User: The target is sigma 54 modulation protein YhbH from Legionella londiniensis.

Target sequence: MQIQINPGNQVHGYQYVAKEIEAQLTKKLHRFEGYITRIEVHVEDDHQKTGENDKRCLLEARLKHHQPVVASDTAPSYKEAINGAIDKLKRALDSTIGRLSNNG

Starting nanobody, numbered sequentially: DVQLVESGGGLVQAGGSLGLSCAASGTDIALGRVGWYRQAPGKQREMVATSRKSGILNYADSAKGRFTISRDNAKNTVYLQMNSLKPEDTAVYYCNYLKDIAPGVYIGYWGQGTQVTVSS

In silico complex, binder last:
């Protein structure tokens, strides 16, 4: 499972977070490692929202036998947006791989 | 059944312009996010420009002021107008579509790419 972290157009400080993102993805998605060829991470500021939720993370999981599954979340911090997107991706992969039933 | 077909790539001199098109079929791009990404040899694929279904546009710093993403929902087609091209813009350019399947969850579709080569 290869992890690629791409900075967004308006994101600052992503280099500091990159190691932690890679560690969290490896830890939380390890059981899908046989199905995932690559995860692409996109992090950006979402200046179109008012209030506190102006950080956005988008995760694209490229799969061996299925179209890519993409999850995103927004939050007041990059850490929260990333964790939220990981949780959504994990649930989507559970559903997608469970429906395929024999991709293990 | 969703297909994305890019066209308009080619060889162009530095300082020149090139327009890319992406014809979509099997889906309605008005209902999702579209974008252009590129991958140069030996480099990771990177975002160039995106257009949310709300009309919100997003550009990489390297593309701002030179590139314009647009879409024609009636023709189910995505465009990238590239001006003031530099050798650093040489890459395979990919059309991308994200189909909503739940809040914050999508199925991603990609075209096969079109080569853009900018000579100095």
């Amino acid at each position: 499972m290869q992890i690629q972290i791409n900075p967004g157009n308006q994101v600052h400080g992503y280099q500091y977070v990159a190691k932690e993102i890679e560690a969290q993805l490896t830890k939380k998605l390890h059981r899908f490692e046989g199905y995932i060829t690559r995860i692409e991470v996109h992090v950006e500021d979402d200046h179109q929202k008012t209030g506190e939720n102006d950080k956005r993370c988008l995760l694209e999981a490229r799969l061996k036998h299925h179209q890519p599954v993409v999850a995103s979340d927004t939050a007041p911090s990059y850490k929260e947006a990333i964790n939220g997107a990981i949780d959504k991706l994990k649930r989507a992969l559970d559903s997608t791989i469970g429906r395929l039933s024999n991709n293990g | 059944d969703v297909q994305l077909v890019e066209s308009g790539g080619g060889l162009v001199q530095a300082g020149g312009s090139l327009g890319l098109s992406c014809a979509a079929s099997g889906t309605d791009i008005a209902l999702g996010r579209v974008g252009w990404y590129r991958q140069a040899p030996g480099k990771q694929r990177e975002m160039v420009a995106t257009s949310r279904k709300s009309g919100i546009l997003n550009y990489a710093d390297s593309a701002k002021g030179r590139f314009t993403i647009s879409r024609d929902n009636a023709k189910n087609t995505v465009y990238l107008q590239m001006n003031s091209l530099k050798p650093e813009d040489t890459a395979v350019y990919y059309c991308n579509y994200l189909k909503d399947i739940a809040p914050g969850v999508y199925i991603g579709y990609w075209g096969q790419g079109t080569q853009v080569t900018v000579s100095s």

All structures and effects here are computed by comparing predicted interfaces, not measured.

Does I56K hurt the nanobody's binding?

Model: No, predicted binding is essentially unchanged. In CDR2, I56 rests against target Q48. Lysine keeps that contact and adds a salt bridge to target D46, for no net gain. The starting design remains the template.

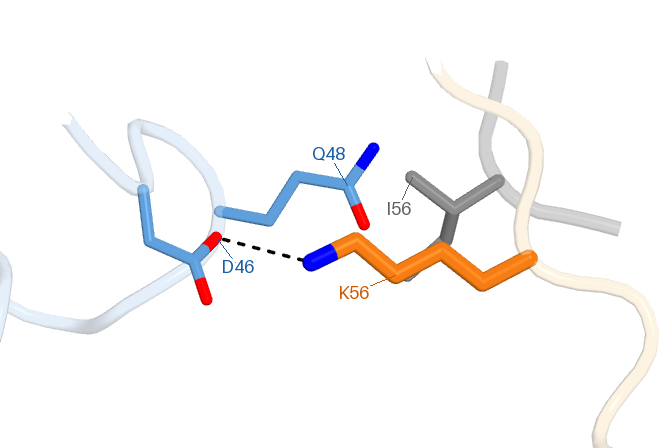
I56K near target D46 and Q48, with the old side chain gray, the new one orange and target residues blue. Each close-up shows one of several predicted models, with close polar atoms joined by dashes; the discussion ignores those that don't recur across predictions.

User: Is G104D a favourable change?

Model: Yes, it is predicted to be favourable. In CDR3, G104 offers only a backbone hydrogen bond to target S72. Aspartate keeps it, adds another hydrogen bond to S72 and forms a salt bridge with target K88, apparently outweighing repulsion from target D73. This variant becomes the template.

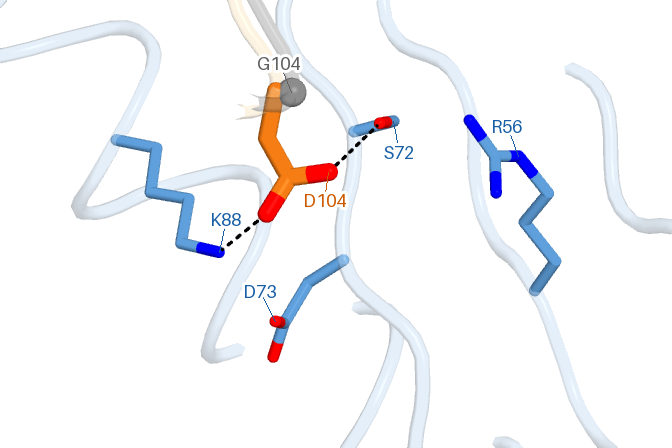
G104D with target R56, S72, D73 and K88.

User: How does I56H/G108F look?

Model: Very poor in the model, so the template stays. I56 only grazes target D46 and Q48, while G108 in CDR3 pairs its backbone with target P68. The variant cannot be placed reliably. Phenylalanine may be too bulky there, but neither mutation is isolated.

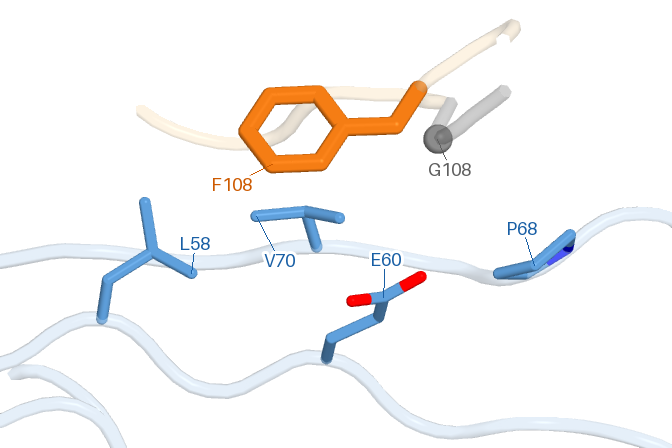
G108F with target L58, E60, P68 and V70.

User: Would Y59K/D104K make a stronger or weaker binder?

Model: Much weaker, by prediction, and it is set aside. Y59 in CDR2 has no lasting contact, whereas D104 pairs with target K88. No reliable complex emerges. Putting a positive charge beside K88 is a plausible cause, though Y59K may contribute.

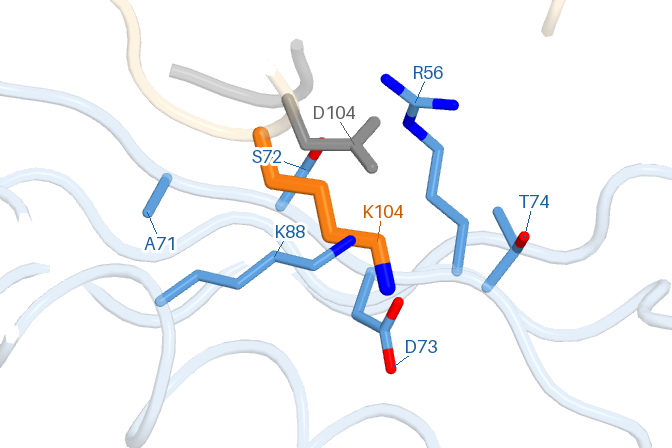
D104K overlaid on the template's pose, near target S72, D73 and K88.

User: Does L98I/Y106N hurt binding?

Model: Yes, predicted binding suffers badly, and the template holds. Both CDR3 residues lie against target V70, and Y106 also hydrogen-bonds to target R56 and S72. Asparagine probably lacks that reach, but the variant's placement is uncertain and the two effects cannot be separated.

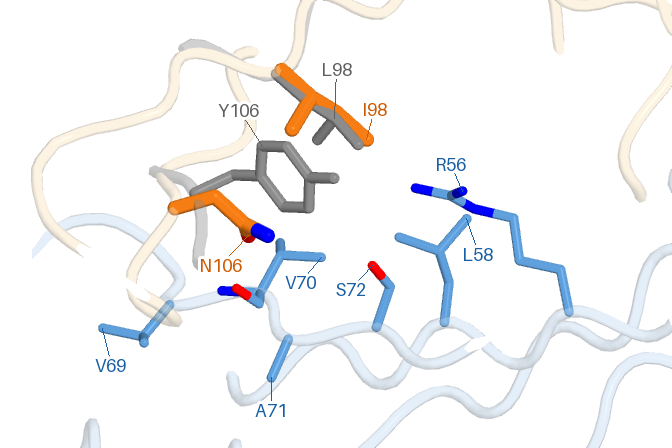
L98I/Y106N overlaid on the template's pose, near target R56, V70 and S72.

User: Is I107L/G108A favourable?

Model: Yes, the prediction improves, making this the new template. I107 leans on target Q67, whereas leucine only brushes target H66, P68 and V69. Alanine keeps glycine's backbone bond to P68 and also packs against it. A methyl group may suit that spot, though the credit belongs to the pair.

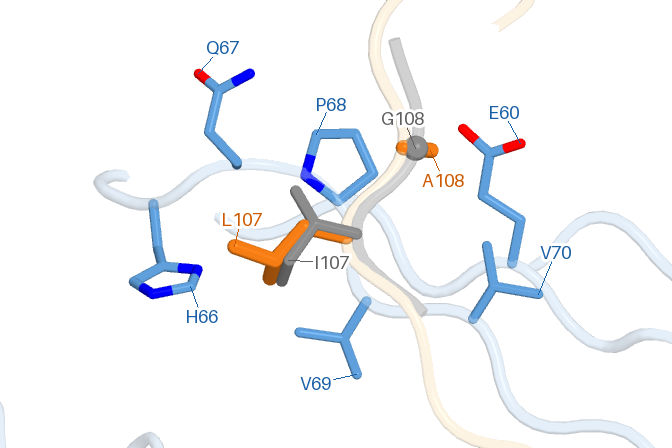
I107L/G108A with target H66, Q67, P68 and V69.

User: How does R33E look?

Model: Promising: predicted binding improves. In CDR1, R33 sits close to target R56, positive against positive. Glutamate turns that likely repulsion into a salt bridge. Elsewhere, binder N58 settles against target E44, and binder D61 gains a hydrogen bond to the target's Q10 backbone. R33E joins the template.

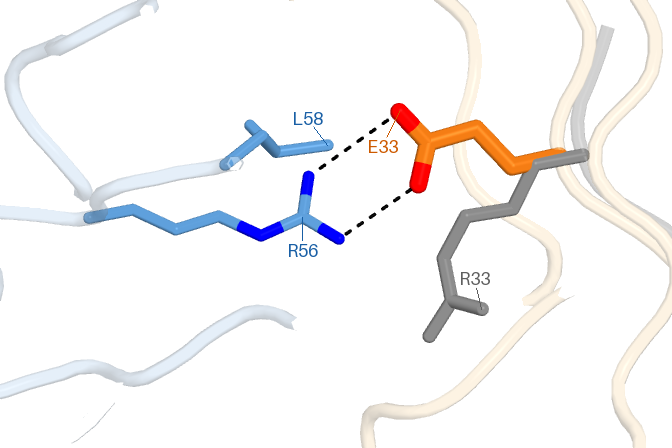
R33E with target R56 and L58.

User: With V105R, would the binder be stronger or weaker?

Model: Far weaker in the model, so valine stays. V105 in CDR3 touches A92 on a target helix. Arginine still reaches A92 but also presses against target R91, where like charges probably repel. The binder also loses hydrogen bonds from D61 to target Q10 and from A108 to target Q67.

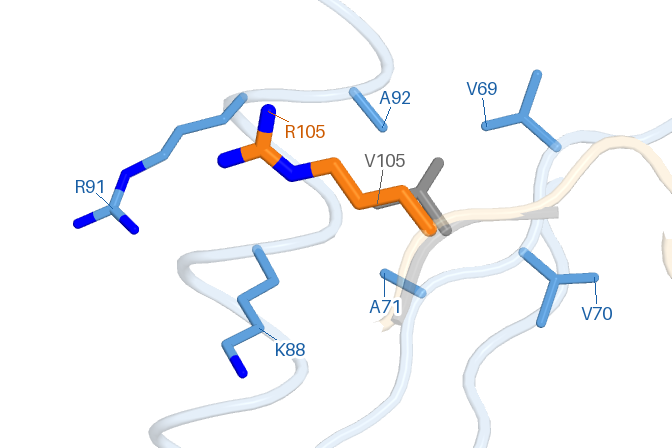
V105R with target K88, R91 and A92.

User: Does N58I/L98A hurt?

Model: Yes, the predicted loss is large, and neither is kept. N58 in CDR2 hydrogen-bonds to target E44; isoleucine cannot, and lies against target D46 instead. Alanine loses L98's contact with target V70. Binder R52's salt bridge to D46 and Y106's bond to target S72 also disappear. Either mutation could be responsible.

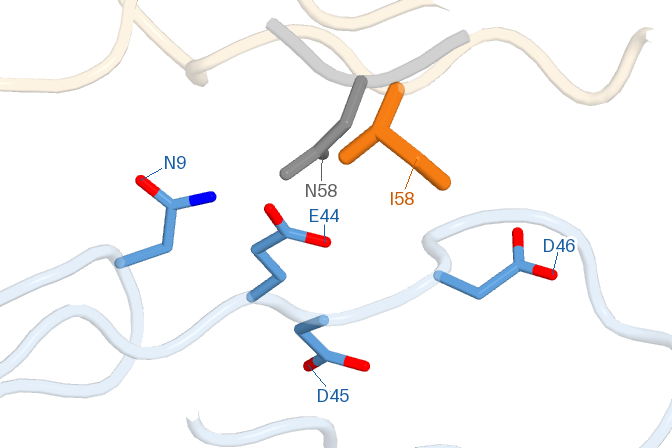
N58I with target E44, D45 and D46.

User: Is Y106R favourable?

Model: No, it is predicted to be strongly unfavourable. Arginine keeps the backbone bond and packing with target V70, but loses tyrosine's hydrogen bonds to target R56 and S72 and brings positive charge near R56. Binder D104 also loses its bonds to S72, suggesting that the damage spreads along the loop. Tyrosine stays.

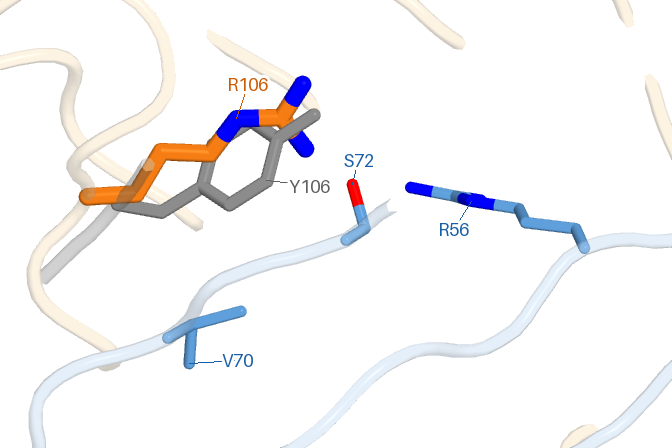
Y106R with target R56, V70 and S72.

User: How does R52T look?

Model: Poor; predicted binding deteriorates. R52 in CDR2 forms salt bridges with target E44 and D46, while short, neutral threonine makes no lasting contact. Those bridges seem worth the cost of lying beside target R56, so arginine is retained.

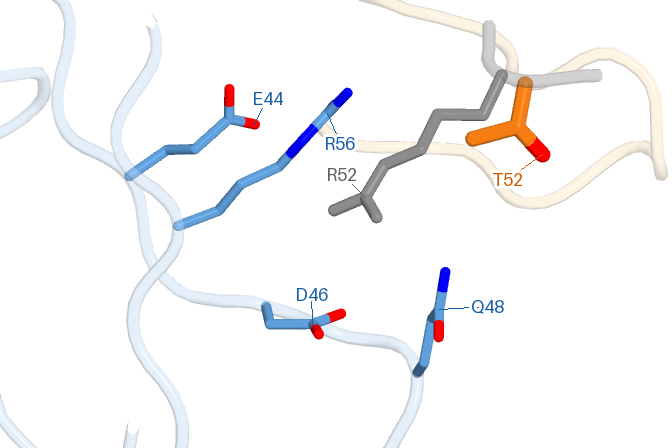
R52T with target E44, D46, Q48 and R56.

User: Would I56K on the current template be stronger or weaker?

Model: Neither; the prediction is comparable to before. Lysine trades packing on target Q48 for packing and a salt bridge with target D46. Meanwhile, binder E33 comes near the like-charged target E44, and D61's bond to target Q10 lapses. A new salt bridge does not guarantee a gain, and I56 stays.

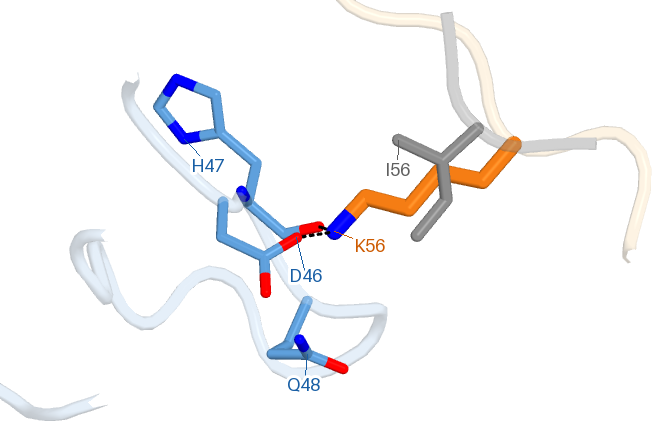
I56K with target D46, H47 and Q48.

User: Does Y109H hurt binding?

Model: No, predicted binding hardly moves. Y109 in CDR3 rests on target Q67. Histidine hydrogen-bonds to it instead, and binder L107 now packs on it too. The exchange appears even, and the template is unchanged.

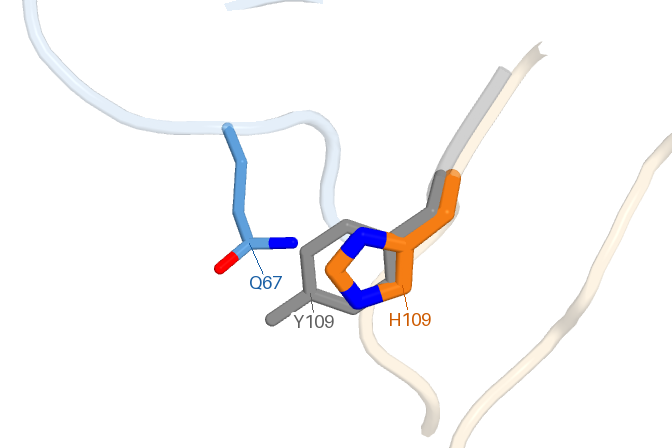
Y109H with target Q67.

User: Is Y59T/V105I favourable?

Model: It is neutral in the model and is not carried forward. Y59 only skims target N9, and threonine makes no consistent contact. Isoleucine keeps valine's contact with target A92 and extends to target A71 and K88. A slightly larger hydrophobic residue seems tolerated, at least in this pair.

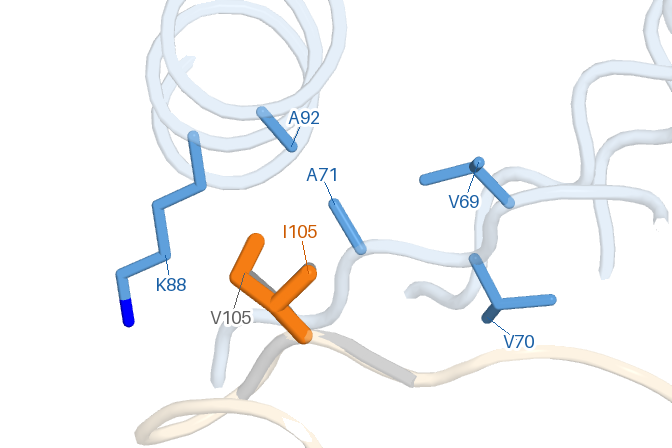
V105I with target A71, K88 and A92.

User: How does Y106L look?

Model: Very poor, with much weaker predicted binding, so Y106 remains. Leucine might cover target V70, but it has no hydroxyl for target R56 and S72, and the model finds no dependable binding arrangement. Hydrophobicity alone appears insufficient here.

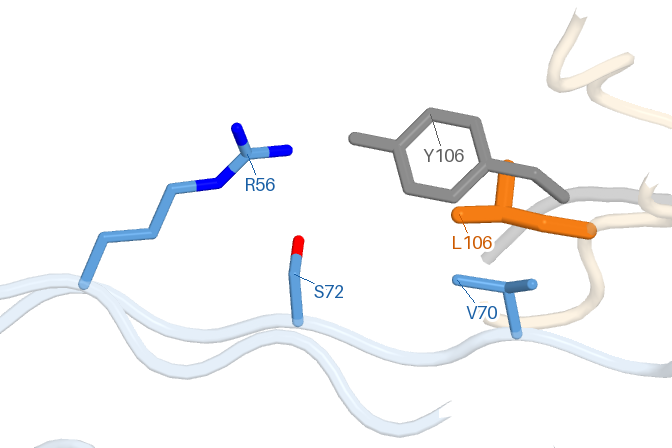
Y106L with target R56, V70 and S72.

User: Would I56L give a stronger or weaker binder?

Model: Neither; predicted binding is about the same. Leucine lies against target Q48 as isoleucine does, and the loss of D61's bond to target Q10 has little apparent cost. The template stands.

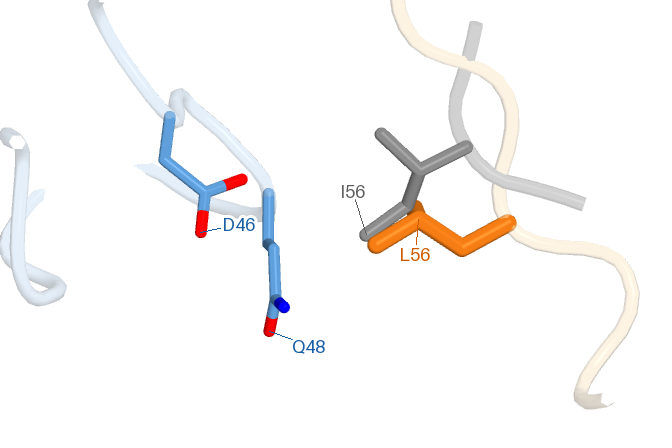
I56L with target D46 and Q48.

User: Which design is best overall, and what does this target want?

Model: The best is R33E/G104D/I107L/G108A, predicted to bind far better than the start, with a confidently modelled interface.

Its sequence: DVQLVESGGGLVQAGGSLGLSCAASGTDIALGEVGWYRQAPGKQREMVATSRKSGILNYADSAKGRFTISRDNAKNTVYLQMNSLKPEDTAVYYCNYLKDIAPDVYLAYWGQGTQVTVSS

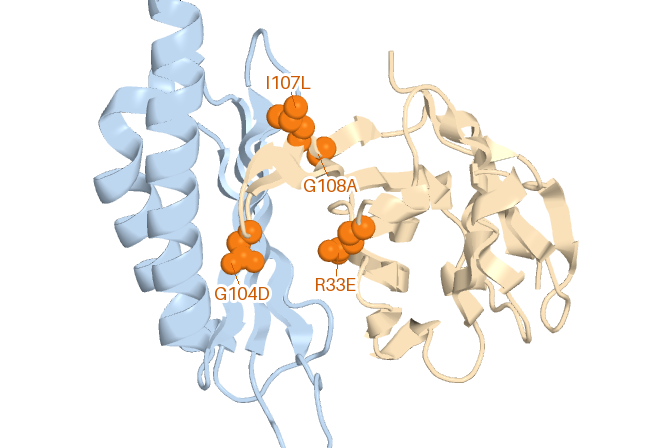
The final complex, with the target pale blue, the binder pale orange and the side chains that differ from the start as orange spheres.

The predictions favour a CDR3 whose backbone pairs with target S72, V70 and P68 through binder positions 104, 106 and 108. Along it, they prefer aspartate at 104 for target K88, a modest hydrophobic residue at 105 for target A92, and tyrosine at 106 for target R56, V70 and S72. Alanine at 108 with leucine at 107 is favoured, and L98 is worth keeping against V70, though these were only changed in pairs.

Elsewhere, they favour matched charges and polar groups: glutamate at 33 for target R56, arginine at 52 for target E44 and D46, and probably asparagine at 58 for E44. Framework R45 and W110 both engage target E60 but are untested. Positions 56 and 109 tolerate the single mutations tried.

The predictions argue against positive charge at 33, 105, 106 and probably 104, which face the target's R56, K88 and R91. They also argue against replacing Y106 or R52 and, less certainly, against a bulky residue at 108.